# Side-chain substitutions in a minibinder against a Rieske domain protein

The target was a Rieske domain-containing protein from Methanosarcina.

Target sequence: MVGKMSSEKVPEKGSNPDFEPPWFYAADENSLKEGKLLHVEPGGRNVLLLKTEGEIHAFTNICPHARCPMDRGRLEEFTLTCLCHGRRFDVRTGECLNDSLQLKRYKWKLEGGKIGVKIE

Starting binder sequence: GPYYYVYELLENGEDPEEIRYFFQQTYKYYNEEYKEDDPEAYAEAMAEAKELKEELRRRGILP

In silico complex, binder last:
């Protein structure tokens, strides 16, 4: 008996047949433009995808300070500033530049023009 | 309050473009997320936005 995976599953946000746990579909690569902040929910997790200086980064969409949405902030090169209280994060490391906070980062990969995010 | 960071930027004399950006984003956030889910927080945010918008216009930060 060859594989039984149904392609007719009821769609879940972040669900995609091209990715298997712990990897979940997050977005199409071509939907992520330079300088854009994209809130996605791979595996039900609130994740922010962004592209800056040609680099893709993935991290929590929930600010560790007051849980404000990071996708409502401002990205300038490698610095992401949270909307609510101005906490600034280096997107390459998740380090907060003006407080002792850490933005949780996620591993990601490209497969067939799609971005998958590792949710453990 | 809802516009804590905008007032901080104003107090510190920061770039008018940055102040405008965060005012507009905060306005959008409350309008999109709170109007139905927390009408009291929404009403508070809109009242503060009205006063802050007038101040920003006086300073030439908003049209």
């Amino acid at each position: 008996m060859v594989g039984k995976m149904s392609s007719e599953k009821v769609p879940e946000k972040g669900s995609n047949p091209d990715f298997e746990p712990p990897w979940f579909y997050a977005a199409d690569e071509n939907s992520l433009k330079e300088g854009k902040l994209l809130h996605v929910e791979p595996g039900g997790r609130n994740v922010l995808l962004l592209k800056t200086e040609g680099e893709i980064h993935a991290f929590t969409n929930i600010c560790p300070h007051a849980r404000c949405p990071m996708d409502r902030g401002r990205l300038e090169e490698f610095t992401l500033t949270c909307l609510c209280h101005g906490r600034r994060f280096d997107v390459r490391t998740g380090e907060c530049l003006n407080d002792s906070l850490q933005l949780k980062r996620y591993k990601w990969k490209l497969e067939g023009g799609k971005i998958g995010v590792k949710i453990e | 309050g809802p516009y804590y960071y905008v007032y901080e930027l104003l107090e510190n004399g920061e770039d008018p473009e940055e102040i405008r950006y965060f005012f507009q984003q905060t306005y959008k956030y409350y309008n999109e997320e709170y109007k139905e889910d927390d009408p009291e927080a929404y009403a508070e945010a809109m009242a503060e936005a009205k006063e802050l918008k007038e101040e920003l216009r006086r300073r030439g930060i908003l049209p």

All structures and outcomes here were predicted computationally, and none was tested by experiment.

## Round 1: E17Y+F22Y+K28W+E32L

These substitutions all fell in the binder's second helix. Glu17 and Glu32 had formed salt bridges with target Arg74 and Arg72 respectively, Phe22 had rested against target Arg74, Thr81 and Leu83, and Lys28 had grazed target Arg72.

According to the structural model, the combination greatly decreased binding. The variant could not be placed reliably, perhaps because two charge pairs disappeared together. The starting design remained the template, meaning the best design so far, on which each round was built.

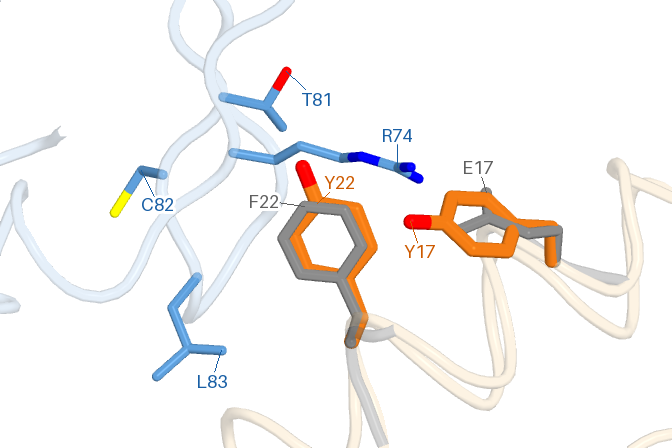
Binder F22Y and E17Y overlaid on the template's pose near target Arg74, Thr81 and Leu83, with old side chains gray, new ones orange and target residues blue. Here and below, any dashes link polar atoms that lie close in one sampled model; the text goes by what most predictions agree on, which may be fewer bonds.

## Round 2: Y21D+F22D+K28W+E33W

Binder Phe22 and Lys28 changed alongside two other second-helix residues. Tyr21 had hydrogen-bonded to the backbone of target Gly73 and leaned on target Arg74, while Glu33 had paired with target Arg72.

For the complex, this was predicted to be a strongly affinity-reducing change. No dependable binding arrangement emerged. Although aspartate complements arginine in charge, it probably could not replace the broad surface of an aromatic ring.

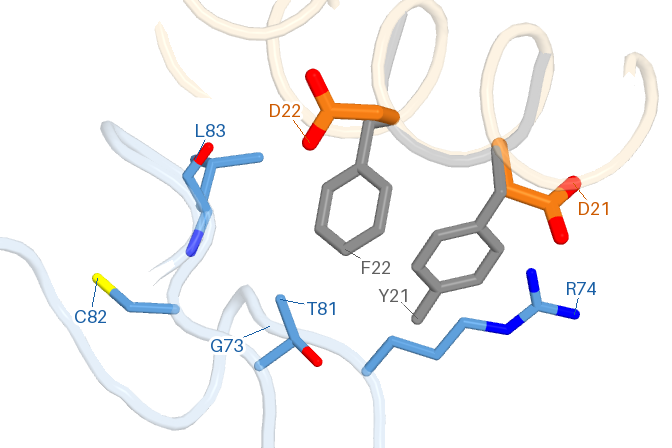
Binder F22D and Y21D on the template's pose, beside target Gly73, Arg74 and Leu83.

## Round 3: Y5K+E17Q+F22M+E33P

Tyr5, in the binder's first helix, had lain against target Thr81, His85 and Gly86. It was replaced together with binder Phe22 and the salt-bridging Glu17 and Glu33.

In the prediction, the set seemed to hurt binding badly, and its contacts could not be assigned. Lost rings, lost charges and a helix-disrupting proline were all plausible causes.

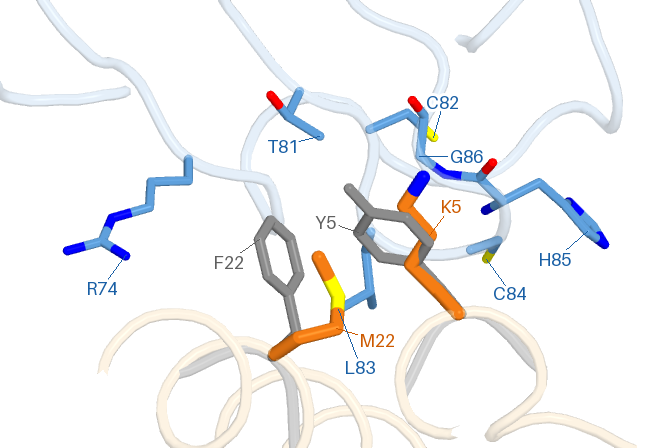
Binder Y5K and F22M on the template's pose, near target Thr81, Leu83 and His85.

## Round 4: F22Y+Q25A+K35G+E36A

Binder Gln25, a turn along from Phe22, had hydrogen-bonded to the backbone of target Arg72. Binder Lys35, in the second helix, and Glu36, in the following loop, had no lasting target contacts.

The model indicated a large decrease in binding and gave no trustworthy placement. The added hydroxyl at position 22 may have fitted poorly, or glycine may have loosened the helix end.

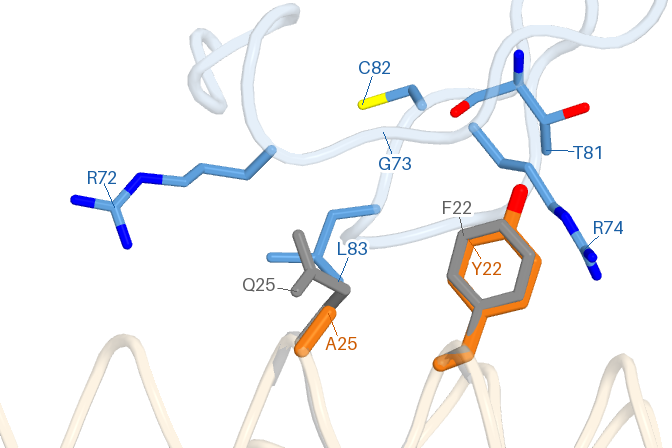
Binder F22Y and Q25A on the template's pose, with target Arg72, Arg74 and Leu83.

## Round 5: Y5R+E32R

Arginine replaced both binder Tyr5, which had covered target Thr81, His85 and Gly86, and binder Glu32, a partner of target Arg72.

The pair was computed to be sharply affinity-reducing, with no well-defined complex. Reversing the charge at position 32 probably turned attraction into repulsion, although losing the tyrosine could also have mattered.

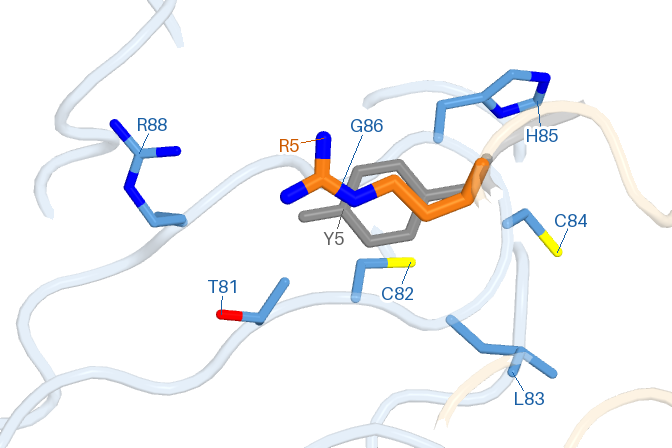
Binder Y5R on the template's pose, near target Thr81, His85, Gly86 and Arg88.

## Round 6: Y5I+Y21K+F22W+E32Y

Binder Tyr5, Tyr21 and Phe22 had together contacted target Gly73, Arg74, Thr81, Leu83, His85 and Gly86. Binder Glu32 had supplied a salt bridge to target Arg72.

These substitutions appeared to hurt predicted binding severely, leaving the binder's position uncertain. Lysine may have been repelled by target Arg74, and tryptophan may have been too bulky, but neither was tried alone.

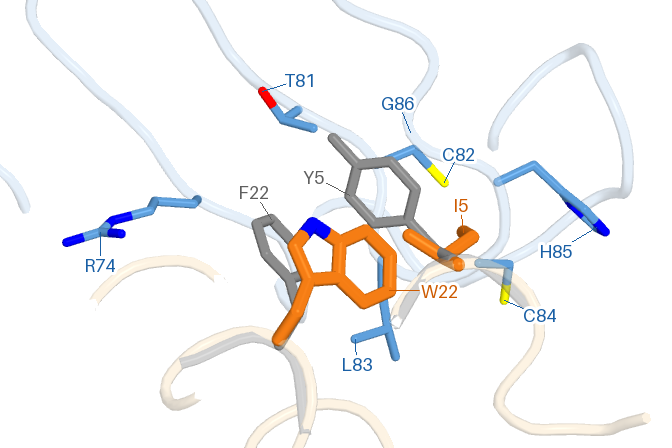
Binder F22W and Y5I on the template's pose, facing target Arg74, Thr81, Leu83 and His85.

## Round 7: G1M

Gly1, at the binder's amino terminus, had made no persistent contact with the target.

According to the structural model, G1M greatly increased binding, and this variant became the template. Met1 made no persistent contact either, so the contacts did not explain the gain.

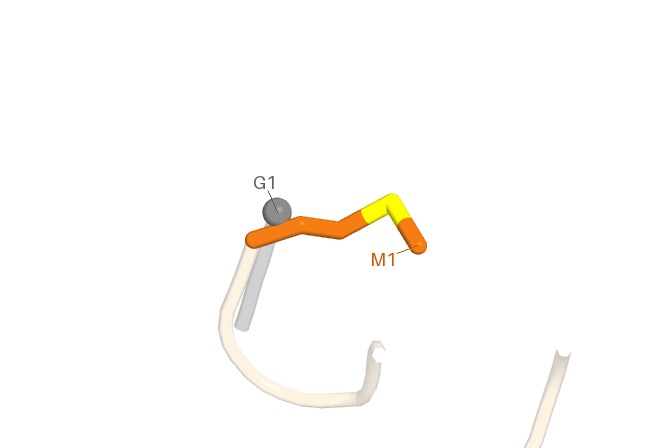
Binder G1M, with no target residue near enough to be drawn.

## Round 8: E17Q+E33N

Neutral amides replaced binder Glu17 and Glu33, which had formed salt bridges with target Arg74 and Arg72 respectively.

For the modelled complex, this was a strongly affinity-reducing change, and no reliable arrangement was found. Amides can still form hydrogen bonds, so the result suggested that negative charge itself mattered at one or both positions.

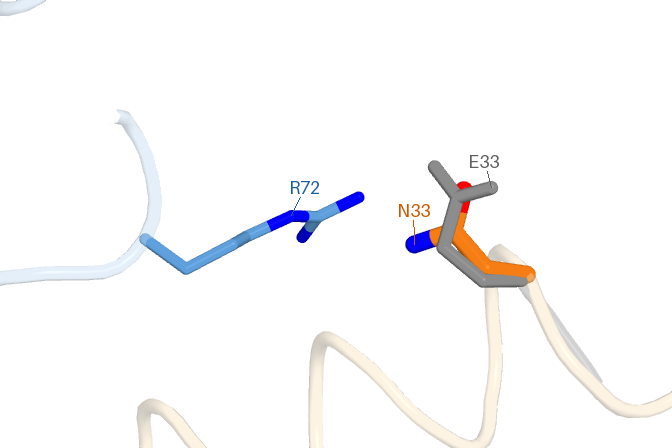
Binder E33N on the template's pose, beside target Arg72.

## Round 9: E17R+F22R+Q25R+E33H

Binder Glu17 and Phe22 had both engaged target Arg74, while binder Gln25 and Glu33 had held target Arg72 by its backbone and side chain respectively.

The set seemed very damaging to computed binding, and the binder found no convincing position. Three new arginines facing two on the target probably caused repulsion, on top of the interactions lost.

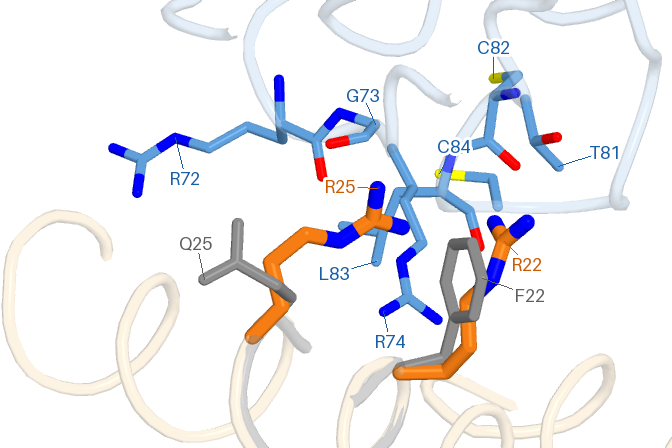
Binder F22R and Q25R on the template's pose, near target Arg72, Arg74 and Leu83.

## Round 10: E33S

Only binder Glu33 changed, one of two adjacent glutamates paired with target Arg72.

The model predicted that E33S decreased binding, though less drastically than the earlier losses. Ser33 only brushed the arginine. A short, neutral side chain apparently could not replace the salt bridge, even with binder Glu32 still present.

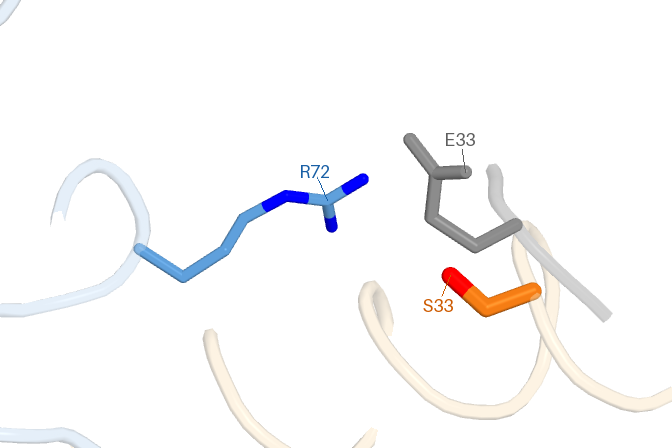
Binder E33S next to target Arg72.

## Round 11: Y5H+F22L

Binder Tyr5 and Phe22 had shared target Thr81, with the former also reaching target His85 and Gly86, and the latter target Arg74 and Leu83.

The variant was predicted to have much lower affinity, and its contacts were uncertain. Histidine kept a ring and leucine kept hydrophobicity, but both are smaller, which suggested that size and shape mattered at one position or both.

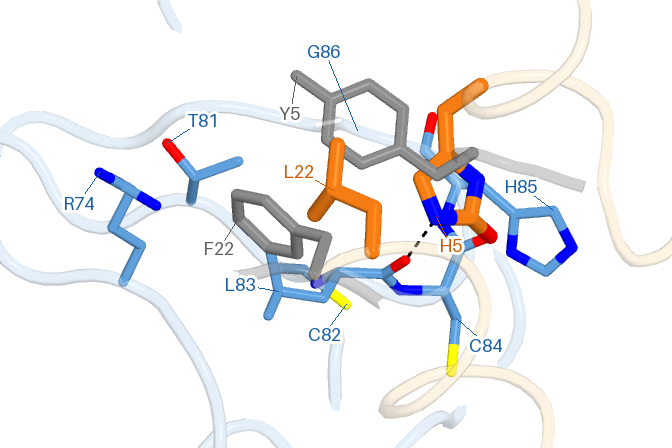
Binder Y5H and F22L with target Arg74, Thr81, Leu83 and His85.

## Round 12: E32V+E33S

Both binder glutamates had formed salt bridges with target Arg72, and in this template Glu32 also lay against it.

The pair seemed to hurt modelled binding greatly, yielding no settled complex. The loss exceeded that from E33S alone, which suggested that Glu32 also contributed, although valine's poor fit to helices could have played a part.

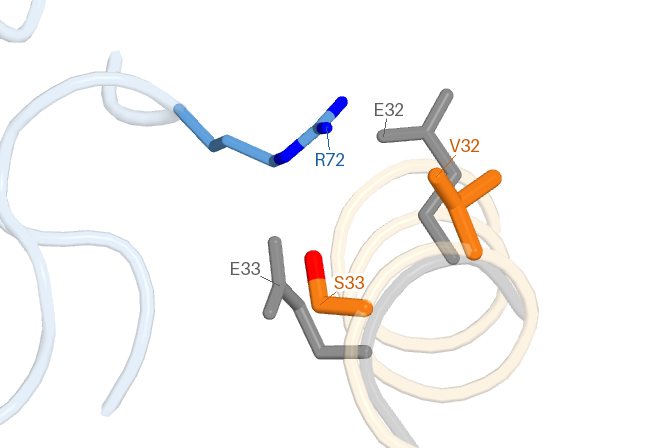
Binder E32V and E33S beside target Arg72.

## Round 13: Y29Q

Tyr29, in the binder's second helix, had nestled against target Pro69, Arg72 and Leu83.

According to the structural model, Y29Q alone greatly decreased binding and left no credible placement. Glutamine probably lacked the flat, largely nonpolar surface needed to cover a proline, a leucine and an arginine together.

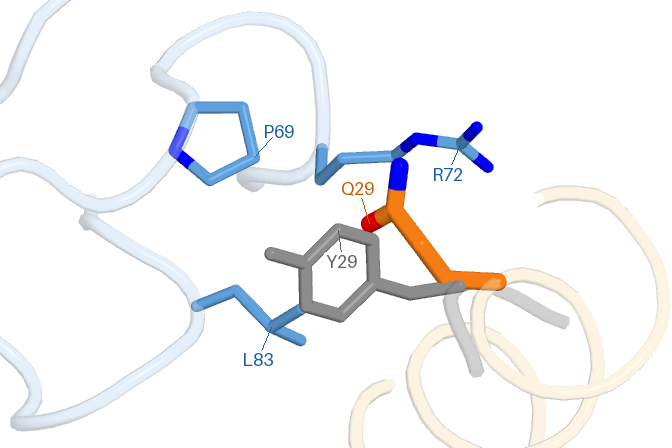
Binder Y29Q on the template's pose, among target Pro69, Arg72 and Leu83.

## Round 14: F22Y+Q25Y+T26Y+E51A

Binder Phe22 had sat against target Arg74, Thr81 and Leu83, Gln25 had bonded to the backbone of target Arg72, and Thr26 had skimmed target Leu83. Glu51, in the binder's third helix, had no regular target partner.

This was computed to be a heavily affinity-reducing change, with no clear binding geometry. Three tyrosines may have crowded the surface around target Leu83. Every variant containing F22Y fared badly, but that substitution was never isolated.

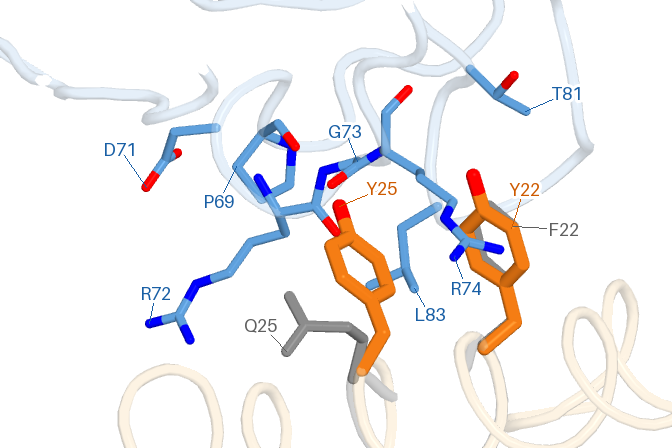
Binder F22Y and Q25Y on the template's pose, near target Arg72, Arg74 and Leu83.

## Round 15: Y3F+N31D

Neither Tyr3, in the binder's opening loop, nor Asn31, in its second helix, had touched the target consistently.

The pair seemed to help predicted binding and joined G1M in the template. Phe3 and Asp31 also lacked steady target contacts, so the interface offered no direct explanation. Extra negative charge might have suited the arginine-bearing site, but neither substitution could be credited separately.

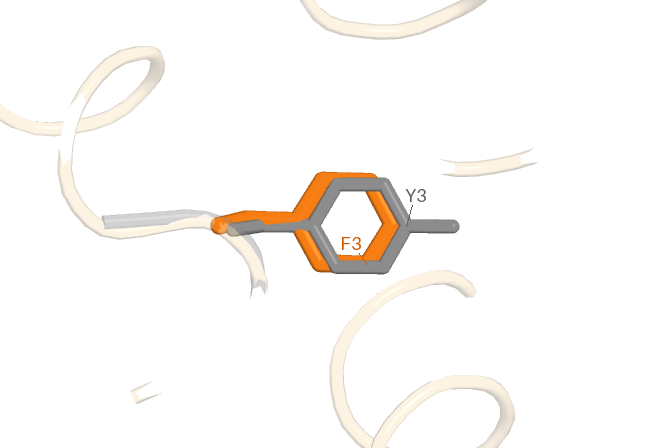
Binder Y3F, with no target residue close enough to be shown.

## Round 16: V6A+Q24E+Q25A+E54A

Binder Val6, Gln24 and Glu54, in the first, second and third helices respectively, had no stable target contacts. In this template, binder Gln25 only grazed target Arg72 and Leu83, without its earlier hydrogen bond.

The model indicated increased binding, and all four substitutions were kept. Ala25 made the same light contacts, while the other three still made no lasting ones. The glutamine was apparently dispensable here, but the contacts did not reveal the source of the gain.

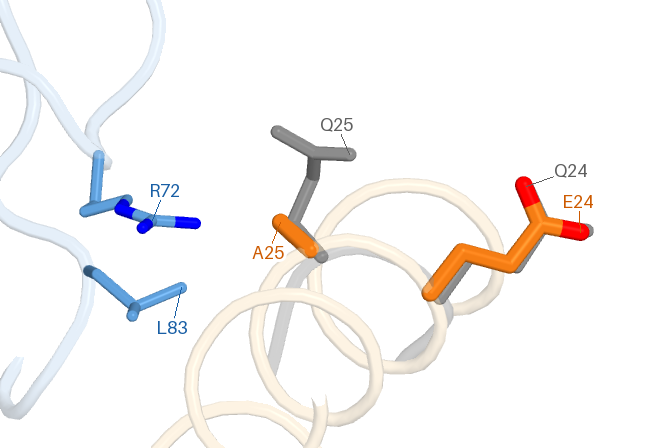
Binder Q25A and Q24E with target Arg72 and Leu83.

## What the target wanted from a binder

The best design was the round 16 variant, carrying G1M+Y3F+V6A+Q24E+Q25A+N31D+E54A. It was predicted to bind far better than the starting design, with a confidently modelled interface.

Final binder sequence: MPFYYAYELLENGEDPEEIRYFFEATYKYYDEEYKEDDPEAYAEAMAEAKELKAELRRRGILP

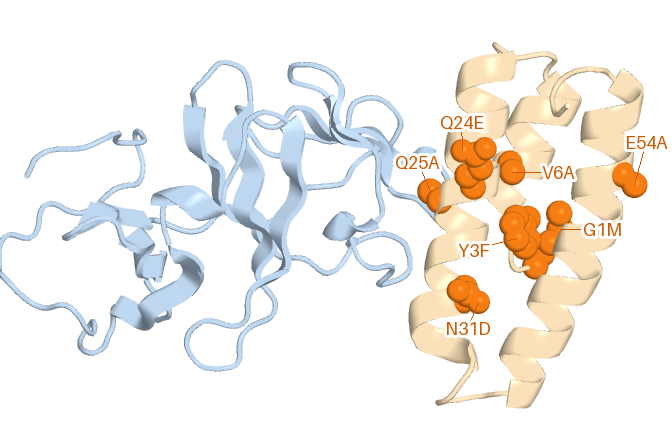
The whole final complex, with the target pale blue, the binder pale orange and side chains that differ from the start as orange spheres.

The predictions favored an aromatic patch flanked by acids. In the binder's first helix, Tyr4, which was never varied, met target His85, and Tyr5 covered target Thr81, His85 and Gly86. In the second, Tyr21 leaned on target Arg74, Phe22 on target Arg74, Thr81 and Leu83, and Tyr29 on target Pro69, Arg72 and Leu83. Binder Glu17 paired with target Arg74, and binder Glu32 and Glu33 with target Arg72. Single substitutions supported Tyr29 and Glu33 most directly, while evidence for the other tested positions came from combinations.

The predictions disfavored variants that replaced these rings, neutralized these glutamates or brought positive charge toward the target's arginines. They favored keeping that core intact and varying positions with little or no target contact, where all the computed gains arose.